Q: The target is a RusA family crossover junction endodeoxyribonuclease from Weissella cibaria.

Target sequence: MAYINLTFEIEPVQQQRPRHTKFSSKPHDPVQTRNFKSLLKGMAAMAMIRKGYPKLSGPILYRVAFYRSIPKSWSKKKQKAAHELIEPVVTTPDTDNYVKSLSDSLNDIVWEDDRTVVGFSAIKAYSEQPRIVIEAWNPTHEDILSFIPRENADE

Starting minibinder: MREKALKFLEELLEDAKKEFGLVFKLESLEFKGDEVTAFLVTEDGIRFLIYLSYNEDENDFDVTLRPRNEDEEEE

Structure prediction before any mutation:
Amino acid sequence: MAYINLTFEIEPVQQQRPRHTKFSSKPHDPVQTRNFKSLLKGMAAMAMIRKGYPKLSGPILYRVAFYRSIPKSWSKKKQKAAHELIEPVVTTPDTDNYVKSLSDSLNDIVWEDDRTVVGFSAIKAYSEQPRIVIEAWNPTHEDILSFIPRENADE
Amino acid sequence: MREKALKFLEELLEDAKKEFGLVFKLESLEFKGDEVTAFLVTEDGIRFLIYLSYNEDENDFDVTLRPRNEDEEEE
């Protein structure tokens, strides 16, 4: 019960920065960002219903992959390298922008509250099928320890 | 088939409202052979497609949800 796996068949889109209007002291999400969040929310809600997943409560770890389409203008060799995950995505959008859009969208859909997400991993990659794939679960103690960086021992 | 697809869709949209407070309005349905396409819009104007294909072996619909193209250009 403490595990979900979802795929969203959509090209990943970055979180755009909030903007201020000249008649408001509080920032507004740009229309494009708001539309993307609503889009992911709708997709996530439908997916949760169809898979019969309950909203996750308690501590959560997740891992997510953002699969970007492979440019068709690339050589066949480079396209193959991208397909095999040898060619990494080293262009904008930044991975943290993807994560912010996703996290904002999945809050109160996949998990009850973002505060309960104790860690995550994220990667961007190429694929012939652009999509977003996320696993989220209630971690064991060992899972949590594996996310904590080791510090150099002083002795 | 149509009746099954409509009932399935109504239950799905009701569940989305009940479980997540999300309201999808059905704009139209398109029937092509065994496949149903539902055109949906949310209260805030986000457009979706649902493709339904009936799976006789499982007595259930295969469901694909995807966004419709760019709402940003329509503002």
């Amino acid at each position: 019960m403490a595990y979900i796996n979802l795929t969203f068949e959509i090209e990943p889109v970055q979180q755009q920065r909030p903007r201020h209007t000249k008649f408001s002291s509080k920032p507004h999400d740009p229309v494009q960002t708001r539309n993307f969040k609503s889009l992911l929310k709708g997709m996530a809600a439908m997916a949760m219903i169809r898979k019969g997943y309950p909203k996750l409560s308690g501590p959560i770890l997740y891992r997510v992959a953002f699969y970007r389409s492979i440019p068709k203008s690339w050589s066949k060799k480079k396209q193959k390298a991208a397909h095999e995950l040898i060619e990494p995505v080293v262009t904008t959008p930044d991975t943290d922008n993807y994560v912010k859009s996703l996290s904002d969208s999945l809050n109160d859909i996949v998990w009850e509250d973002d505060r309960t997400v104790v860690g995550f991993s994220a990667i961007k990659a190429y694929s012939e099928q652009p999509r977003i794939v996320i696993e989220a679960w209630n971690p064991t103690h060992e899972d949590i320890l594996s996310f904590i960086p080791r510090e150099n021992a002083d002795e | 088939m149509r009746e099954k697809a409509l009932k399935f869709l109504e239950e799905l949209l009701e569940d989305a409202k009940k479980e997540f407070g999300l309201v999808f309005k059905l704009e139209s349905l398109e029937f092509k052979g065994d496949e149903v396409t539902a055109f949906l819009v949310t209260e805030d104007g986000i457009r979706f497609l649902i493709y339904l294909s009936y799976n006789e072996d499982e007595n259930d619909f295969d469901v694909t949800l995807r966004p419709r193209n760019e709402d940003e250009e329509e503002e």

A: Every structure and binding effect described here is computed, not measured.

Q: The binder's L22, in a loop, only grazes target K41, G42, A45 and I109. Would L22→N hurt the binder's grip?

A: Yes, it is predicted to weaken binding greatly. The variant has no reliable modelled pose. Leucine's shape and hydrophobicity may support this loop more than its light contacts suggest.

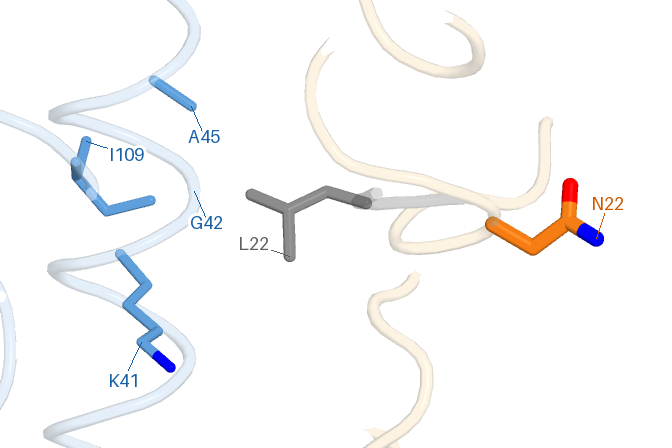
L22→N overlaid on the earlier pose, with the old side chain gray, the new one orange, and target K41, G42, A45 and I109 blue. Here and below, any dashes link polar atoms that lie close in one sampled model; the text follows the consensus of the predictions, so the two can differ.

Q: The binder's D60, on strand 4, forms a salt bridge with target R50. Suppose D60→K is introduced: what happens?

A: Probably little change in predicted binding, so the starting design stays. Lysine finds no lasting contact, and binder F8 also leaves R50. The salt bridge seems dispensable, perhaps because a flexible lysine can turn toward water.

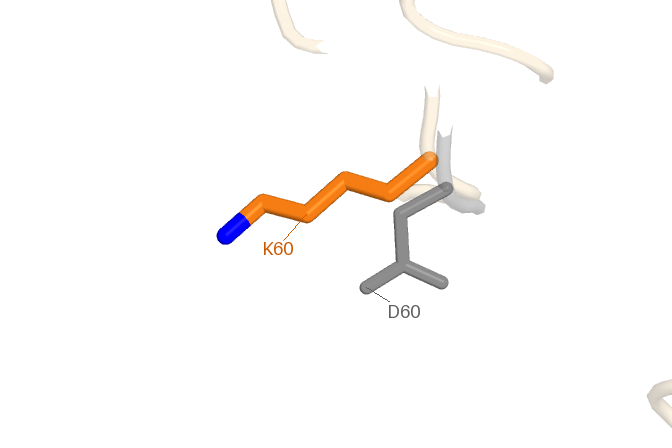
D60→K, with the old binder overlaid on the new pose and no target residue near enough to draw.

Q: On the same strand, binder L65 rests against target M43 and M46. Does L65→V show enhanced affinity?

A: Yes, predicted affinity is enhanced, and this becomes the best design so far. Valine keeps only M46. Binder I50 now reaches M46 too, and binder R66 forms a salt bridge with target E9, while binder L12 loses M46 and binder D44 loses its hydrogen bond to target S38. A smaller side chain well suited to strands may let the sheet settle more favorably.

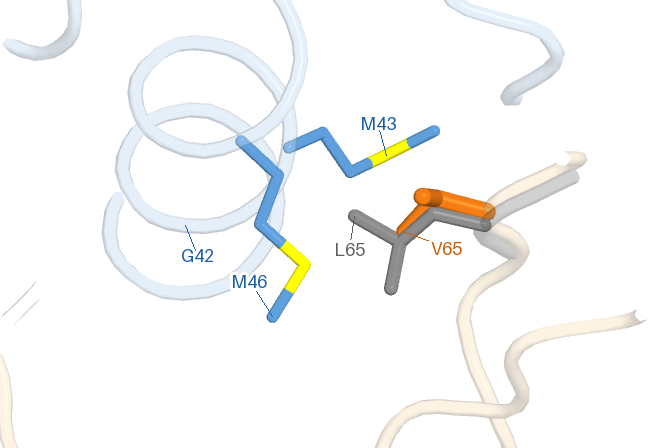
L65→V beside target G42, M43 and M46.

Q: Nearby, binder V63 packs against target R50. Is V63→M a gain or a loss?

A: Seemingly a large gain in predicted binding, so it joins V65 in the best design so far. Methionine still lies against R50. Binder L12 trades R50 for target M46, which binder F48 now contacts as well. The longer, flexible side chain may fit along arginine's hydrocarbon stem and help its neighbors close around M46.

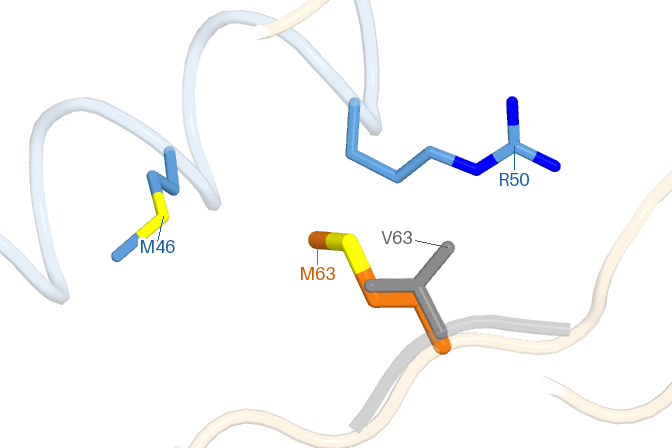
V63→M beside target M46 and R50.

Q: Binder D60 still has its salt bridge with target R50. Would D60→W make a stronger or a weaker candidate?

A: Weaker, the prediction suggests, so D60 stays. Tryptophan only brushes R50, although binder M63 gains target M46. Since lysine was tolerated earlier, the bulky, hydrophobic ring is a likelier problem than the missing salt bridge alone.

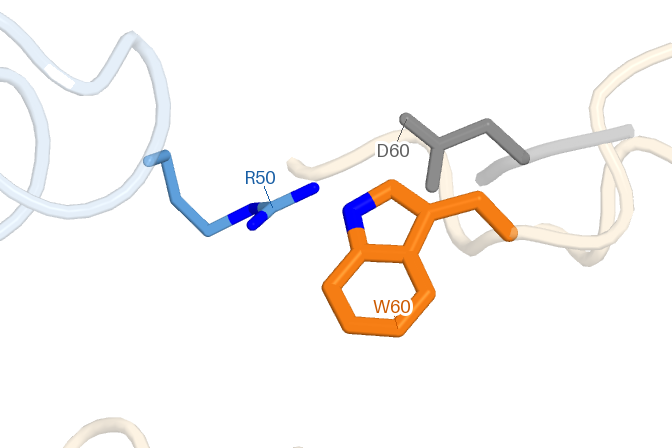
D60→W beside target R50.

Q: In helix 1, binder L12 sits against target M46 and I49. Should L12→M be considered a gain-of-binding variant?

A: No, it is predicted to lose binding and is set aside. Methionine holds M46 but lets go of I49. Leucine's branched end probably spans these hydrophobic neighbors better than an unbranched chain.

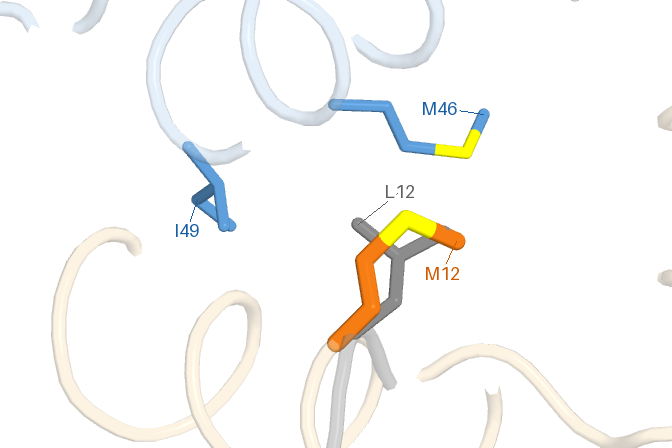
L12→M beside target M46 and I49.

Q: Binder R47, on strand 3, makes only glancing contact with target L39. Would R47→L hurt the grip?

A: No, predicted binding holds steady, and the substitution is not kept. Leucine merely skims target Q32 and L39. The position seems too peripheral for added hydrophobicity to pay off.

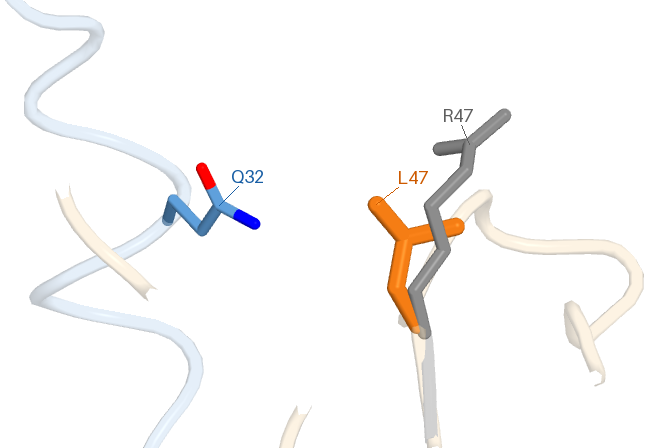
R47→L near target Q32, with the old binder overlaid on the new pose.

Q: Binder F24, on strand 1, covers target G42 and M46. What happens if F24→H is introduced?

A: Predicted binding weakens sharply, so F24 stays. Histidine makes no stable contact and the pose shifts: binder F48 loses target G42 and M43, and binder V65 loses target M46. Glycine leaves an open patch on the target's helix, which probably suits a broad nonpolar ring better than a smaller, polar one.

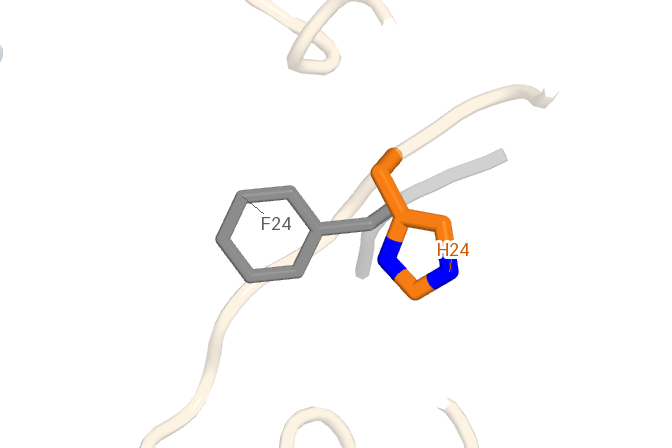
F24→H, with the old binder overlaid on the new pose and no target residue near enough to draw.

Q: Back at binder L12, which contacts target M46 and I49, does L12→S enhance affinity over the best design so far?

A: No, computed affinity is greatly diminished, and leucine remains. Serine hardly reaches either residue. Binder F8 loses target R50, binder D60 loses its salt bridge, and binder F48 loses target M46, though binder M63 gains a backbone hydrogen bond to R50. A small polar group probably leaves a gap that methionine at least partly filled.

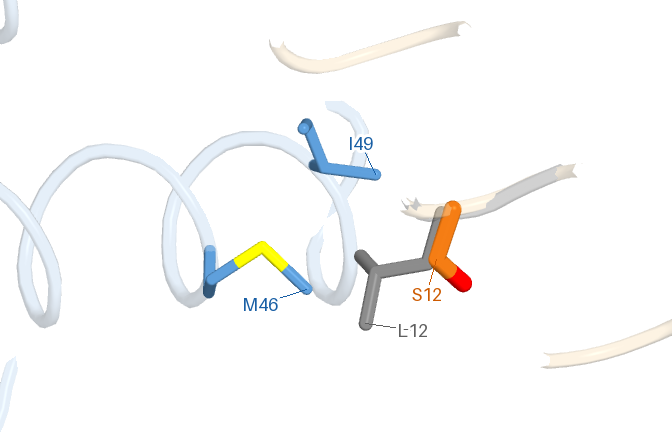
L12→S beside target M46 and I49.

Q: Binder P67, on strand 4, nestles against target I10, L39 and M43. Is P67→L a gain or a loss?

A: Seemingly a large loss in predicted binding, so it is dropped. Leucine retains only L39. Binder I46 loses L39, and binder F48 loses target M43 and M46. Proline's compact, rigid ring may fit this hydrophobic corner while leaving its neighbors room to pack.

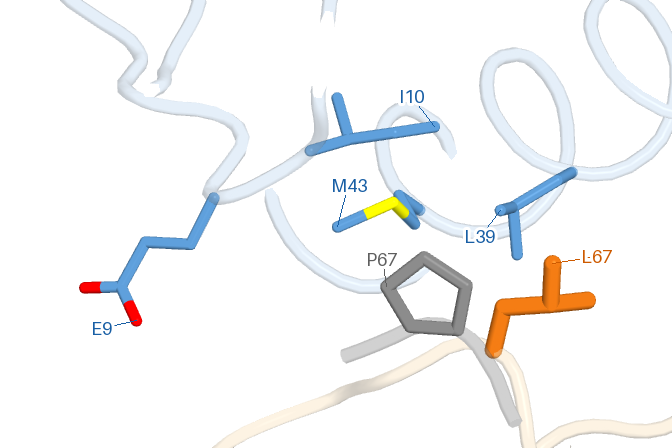
P67→L beside target E9, I10, L39 and M43.

Q: In the best design so far, binder L22 leans on target K41. Would L22→Y be a stronger or a weaker candidate?

A: Much weaker, by the prediction, and L22 stays. Tyrosine contacts K41 and G42 and hydrogen-bonds to the backbone of target S38, while binder L12 loses target M46. The new contacts do not explain the drop; as with asparagine, the loop may need leucine's shape.

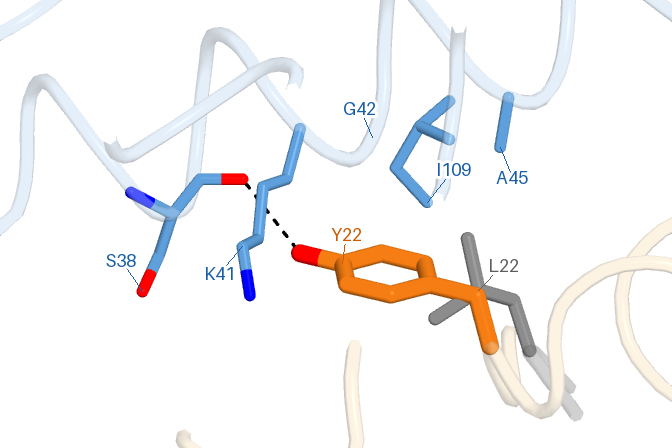
L22→Y beside target S38, K41, G42, A45 and I109.

Q: Returning to binder F24, which lies over target G42 and M46, should F24→N be considered a gain-of-binding variant?

A: No, it suffers a large predicted loss and is discarded. Asparagine has no lasting contact, and the binder takes a different pose. Together with histidine, this suggests that phenylalanine's nonpolar face anchors the binder.

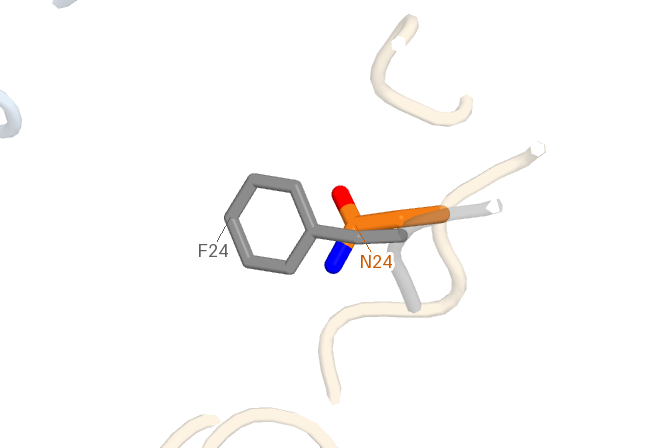
F24→N, with the old binder overlaid on the new pose and no target residue near enough to draw.

Q: Binder A16, in helix 1, just brushes target I49. Would A16→M hurt the grip?

A: No, binding is expected to hold steady, and A16 stays. Methionine reaches target A45, M46 and I49, but binder L12 loses M46 and binder L22 loses target K41. The added packing may simply replace what its neighbors supplied.

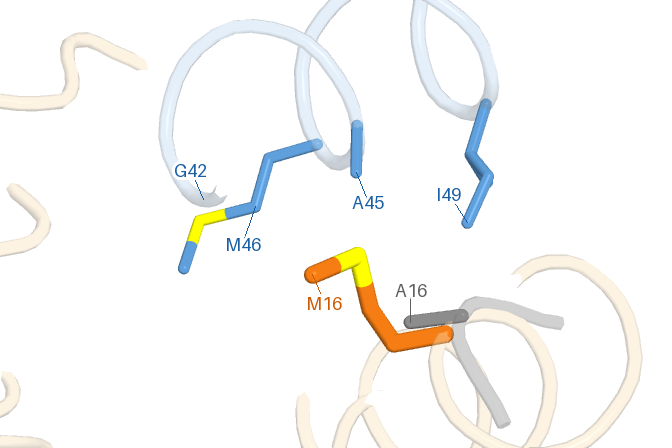
A16→M beside target G42, A45, M46 and I49.

Q: Further along that helix, binder F20 touches target A45, M48, I49, K55 and I109. Suppose F20→L is introduced: what follows?

A: Predicted binding falls steeply, so F20 is retained. Leucine gives up M48 and K55, and binder F48 loses target M46. Binder E19, L22 and V65 gain target I49, I109 and M43 respectively, apparently without compensating. This wide, mostly hydrophobic patch seems to need the ring's reach.

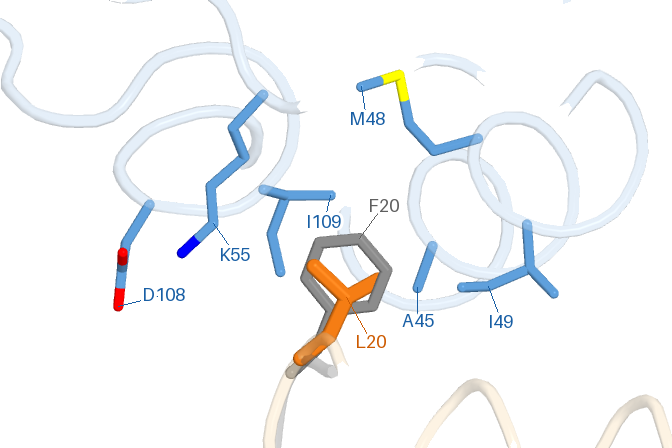
F20→L beside target A45, M48, I49, K55, D108 and I109.

Q: Binder I46, on strand 3, packs against target N35, S38 and L39. Does I46→M show enhanced affinity?

A: Yes, predicted affinity is enhanced, and it joins M63 and V65 in the best design so far. Methionine touches the same residues, so the contacts alone do not explain the gain. Its flexible chain may follow the target's helix more closely.

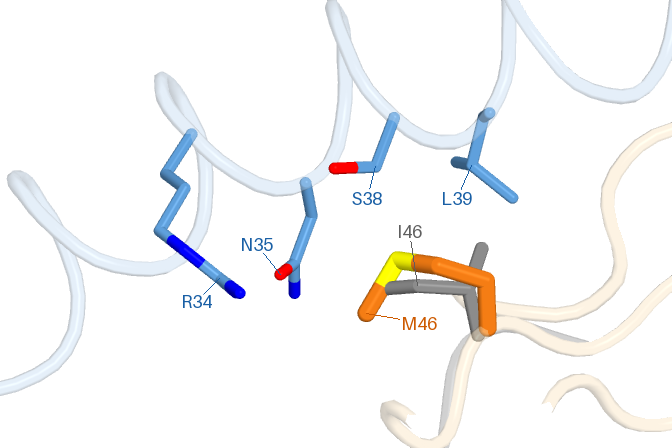
I46→M beside target R34, N35, S38 and L39.

Q: Binder F20 now rests on target A45, M48, I49 and I109. Is F20→T a gain or a loss?

A: Seemingly a loss in predicted binding, and it is not kept. Threonine holds only A45 and I109, and binder L12 loses target M46. Again a smaller side chain appears to leave the patch partly bare, though size does not explain why leucine's drop was steeper.

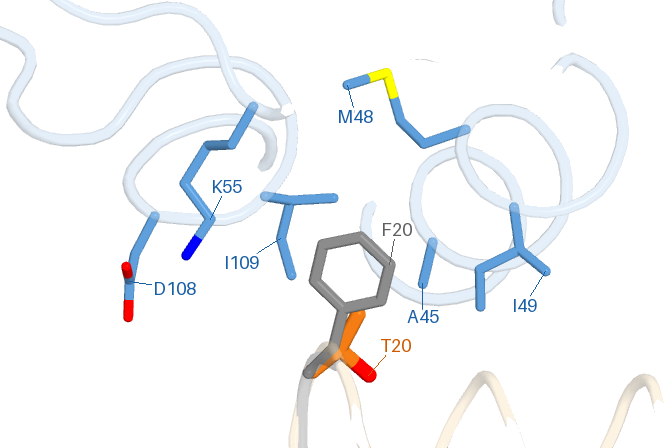
F20→T beside target A45, M48, I49, K55, D108 and I109.

Q: Binder L22 still lies against target K41. Would L22→F be a stronger or a weaker candidate?

A: Far weaker, the prediction indicates, so leucine stays. Phenylalanine contacts target K41, A45 and I109, while binder L12 loses target M46. Since both aromatics and asparagine fare badly, a fit specific to leucine seems to matter more than extra contact.

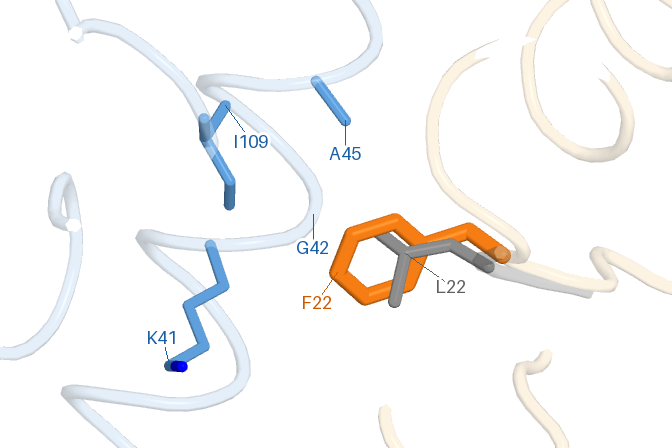
L22→F beside target K41, G42, A45 and I109.

Q: Binder F48, on strand 3, spans target L39, G42, M43 and M46. Should F48→Y be considered a gain-of-binding variant?

A: No, it is predicted to be neutral and is not carried forward. Tyrosine keeps that packing and hydrogen-bonds to the backbone of target S38 and L39, while binder V65 gains M43. The new bonds may only repay the cost of taking a hydroxyl out of water.

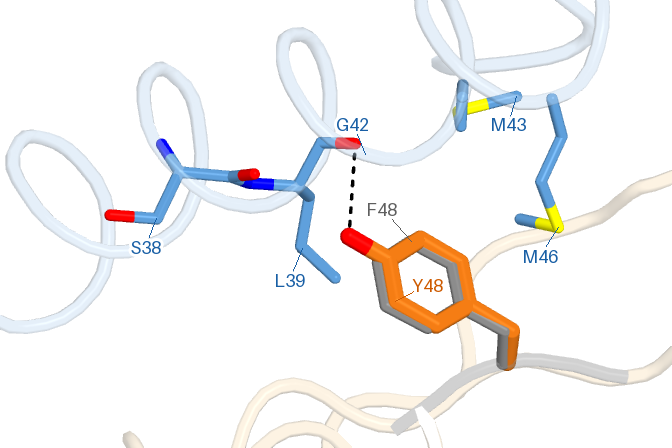
F48→Y beside target S38, L39, G42, M43 and M46.

Q: Which design is best overall?

A: The one combining L65→V, V63→M and I46→M. Its modelled interface is confident, and it is predicted to bind far better than the starting design.

Final sequence: MREKALKFLEELLEDAKKEFGLVFKLESLEFKGDEVTAFLVTEDGMRFLIYLSYNEDENDFDMTVRPRNEDEEEE

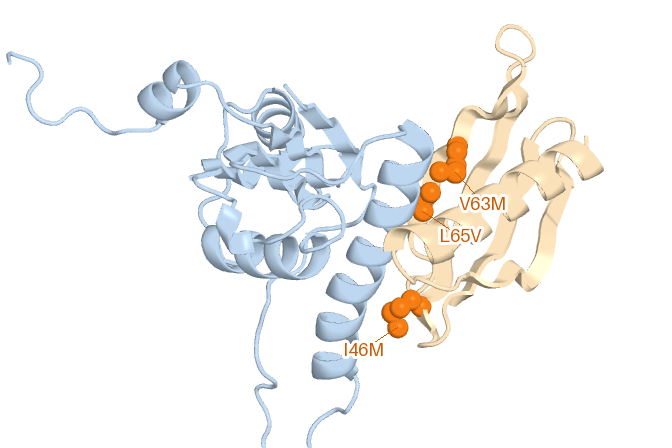
The final complex, with the target pale blue, the binder pale orange, and side chains that differ from the start as orange spheres.

Q: What does this target want from a binder?

A: The predictions favor close hydrophobic packing along the target's helical face from N35 to R50. On the binder, that means phenylalanine at 24 over target G42 and M46, phenylalanine at 20 over target A45, M48, I49 and I109, and phenylalanine or tyrosine at 48. Leucine is preferred at binder positions 12 and 22, methionine at 46 and 63, and compact valine at 65 and proline at 67.

Salt bridges from binder D60 to target R50 and binder R66 to target E9 accompany this core, though the former appears optional. The predictions argue against polar replacements at binder positions 12, 22 and 24, smaller side chains at 20, aromatic rings at 22, methionine at 12, tryptophan at 60 and leucine at 67. Extra contacts alone bring no dependable gain in predicted binding.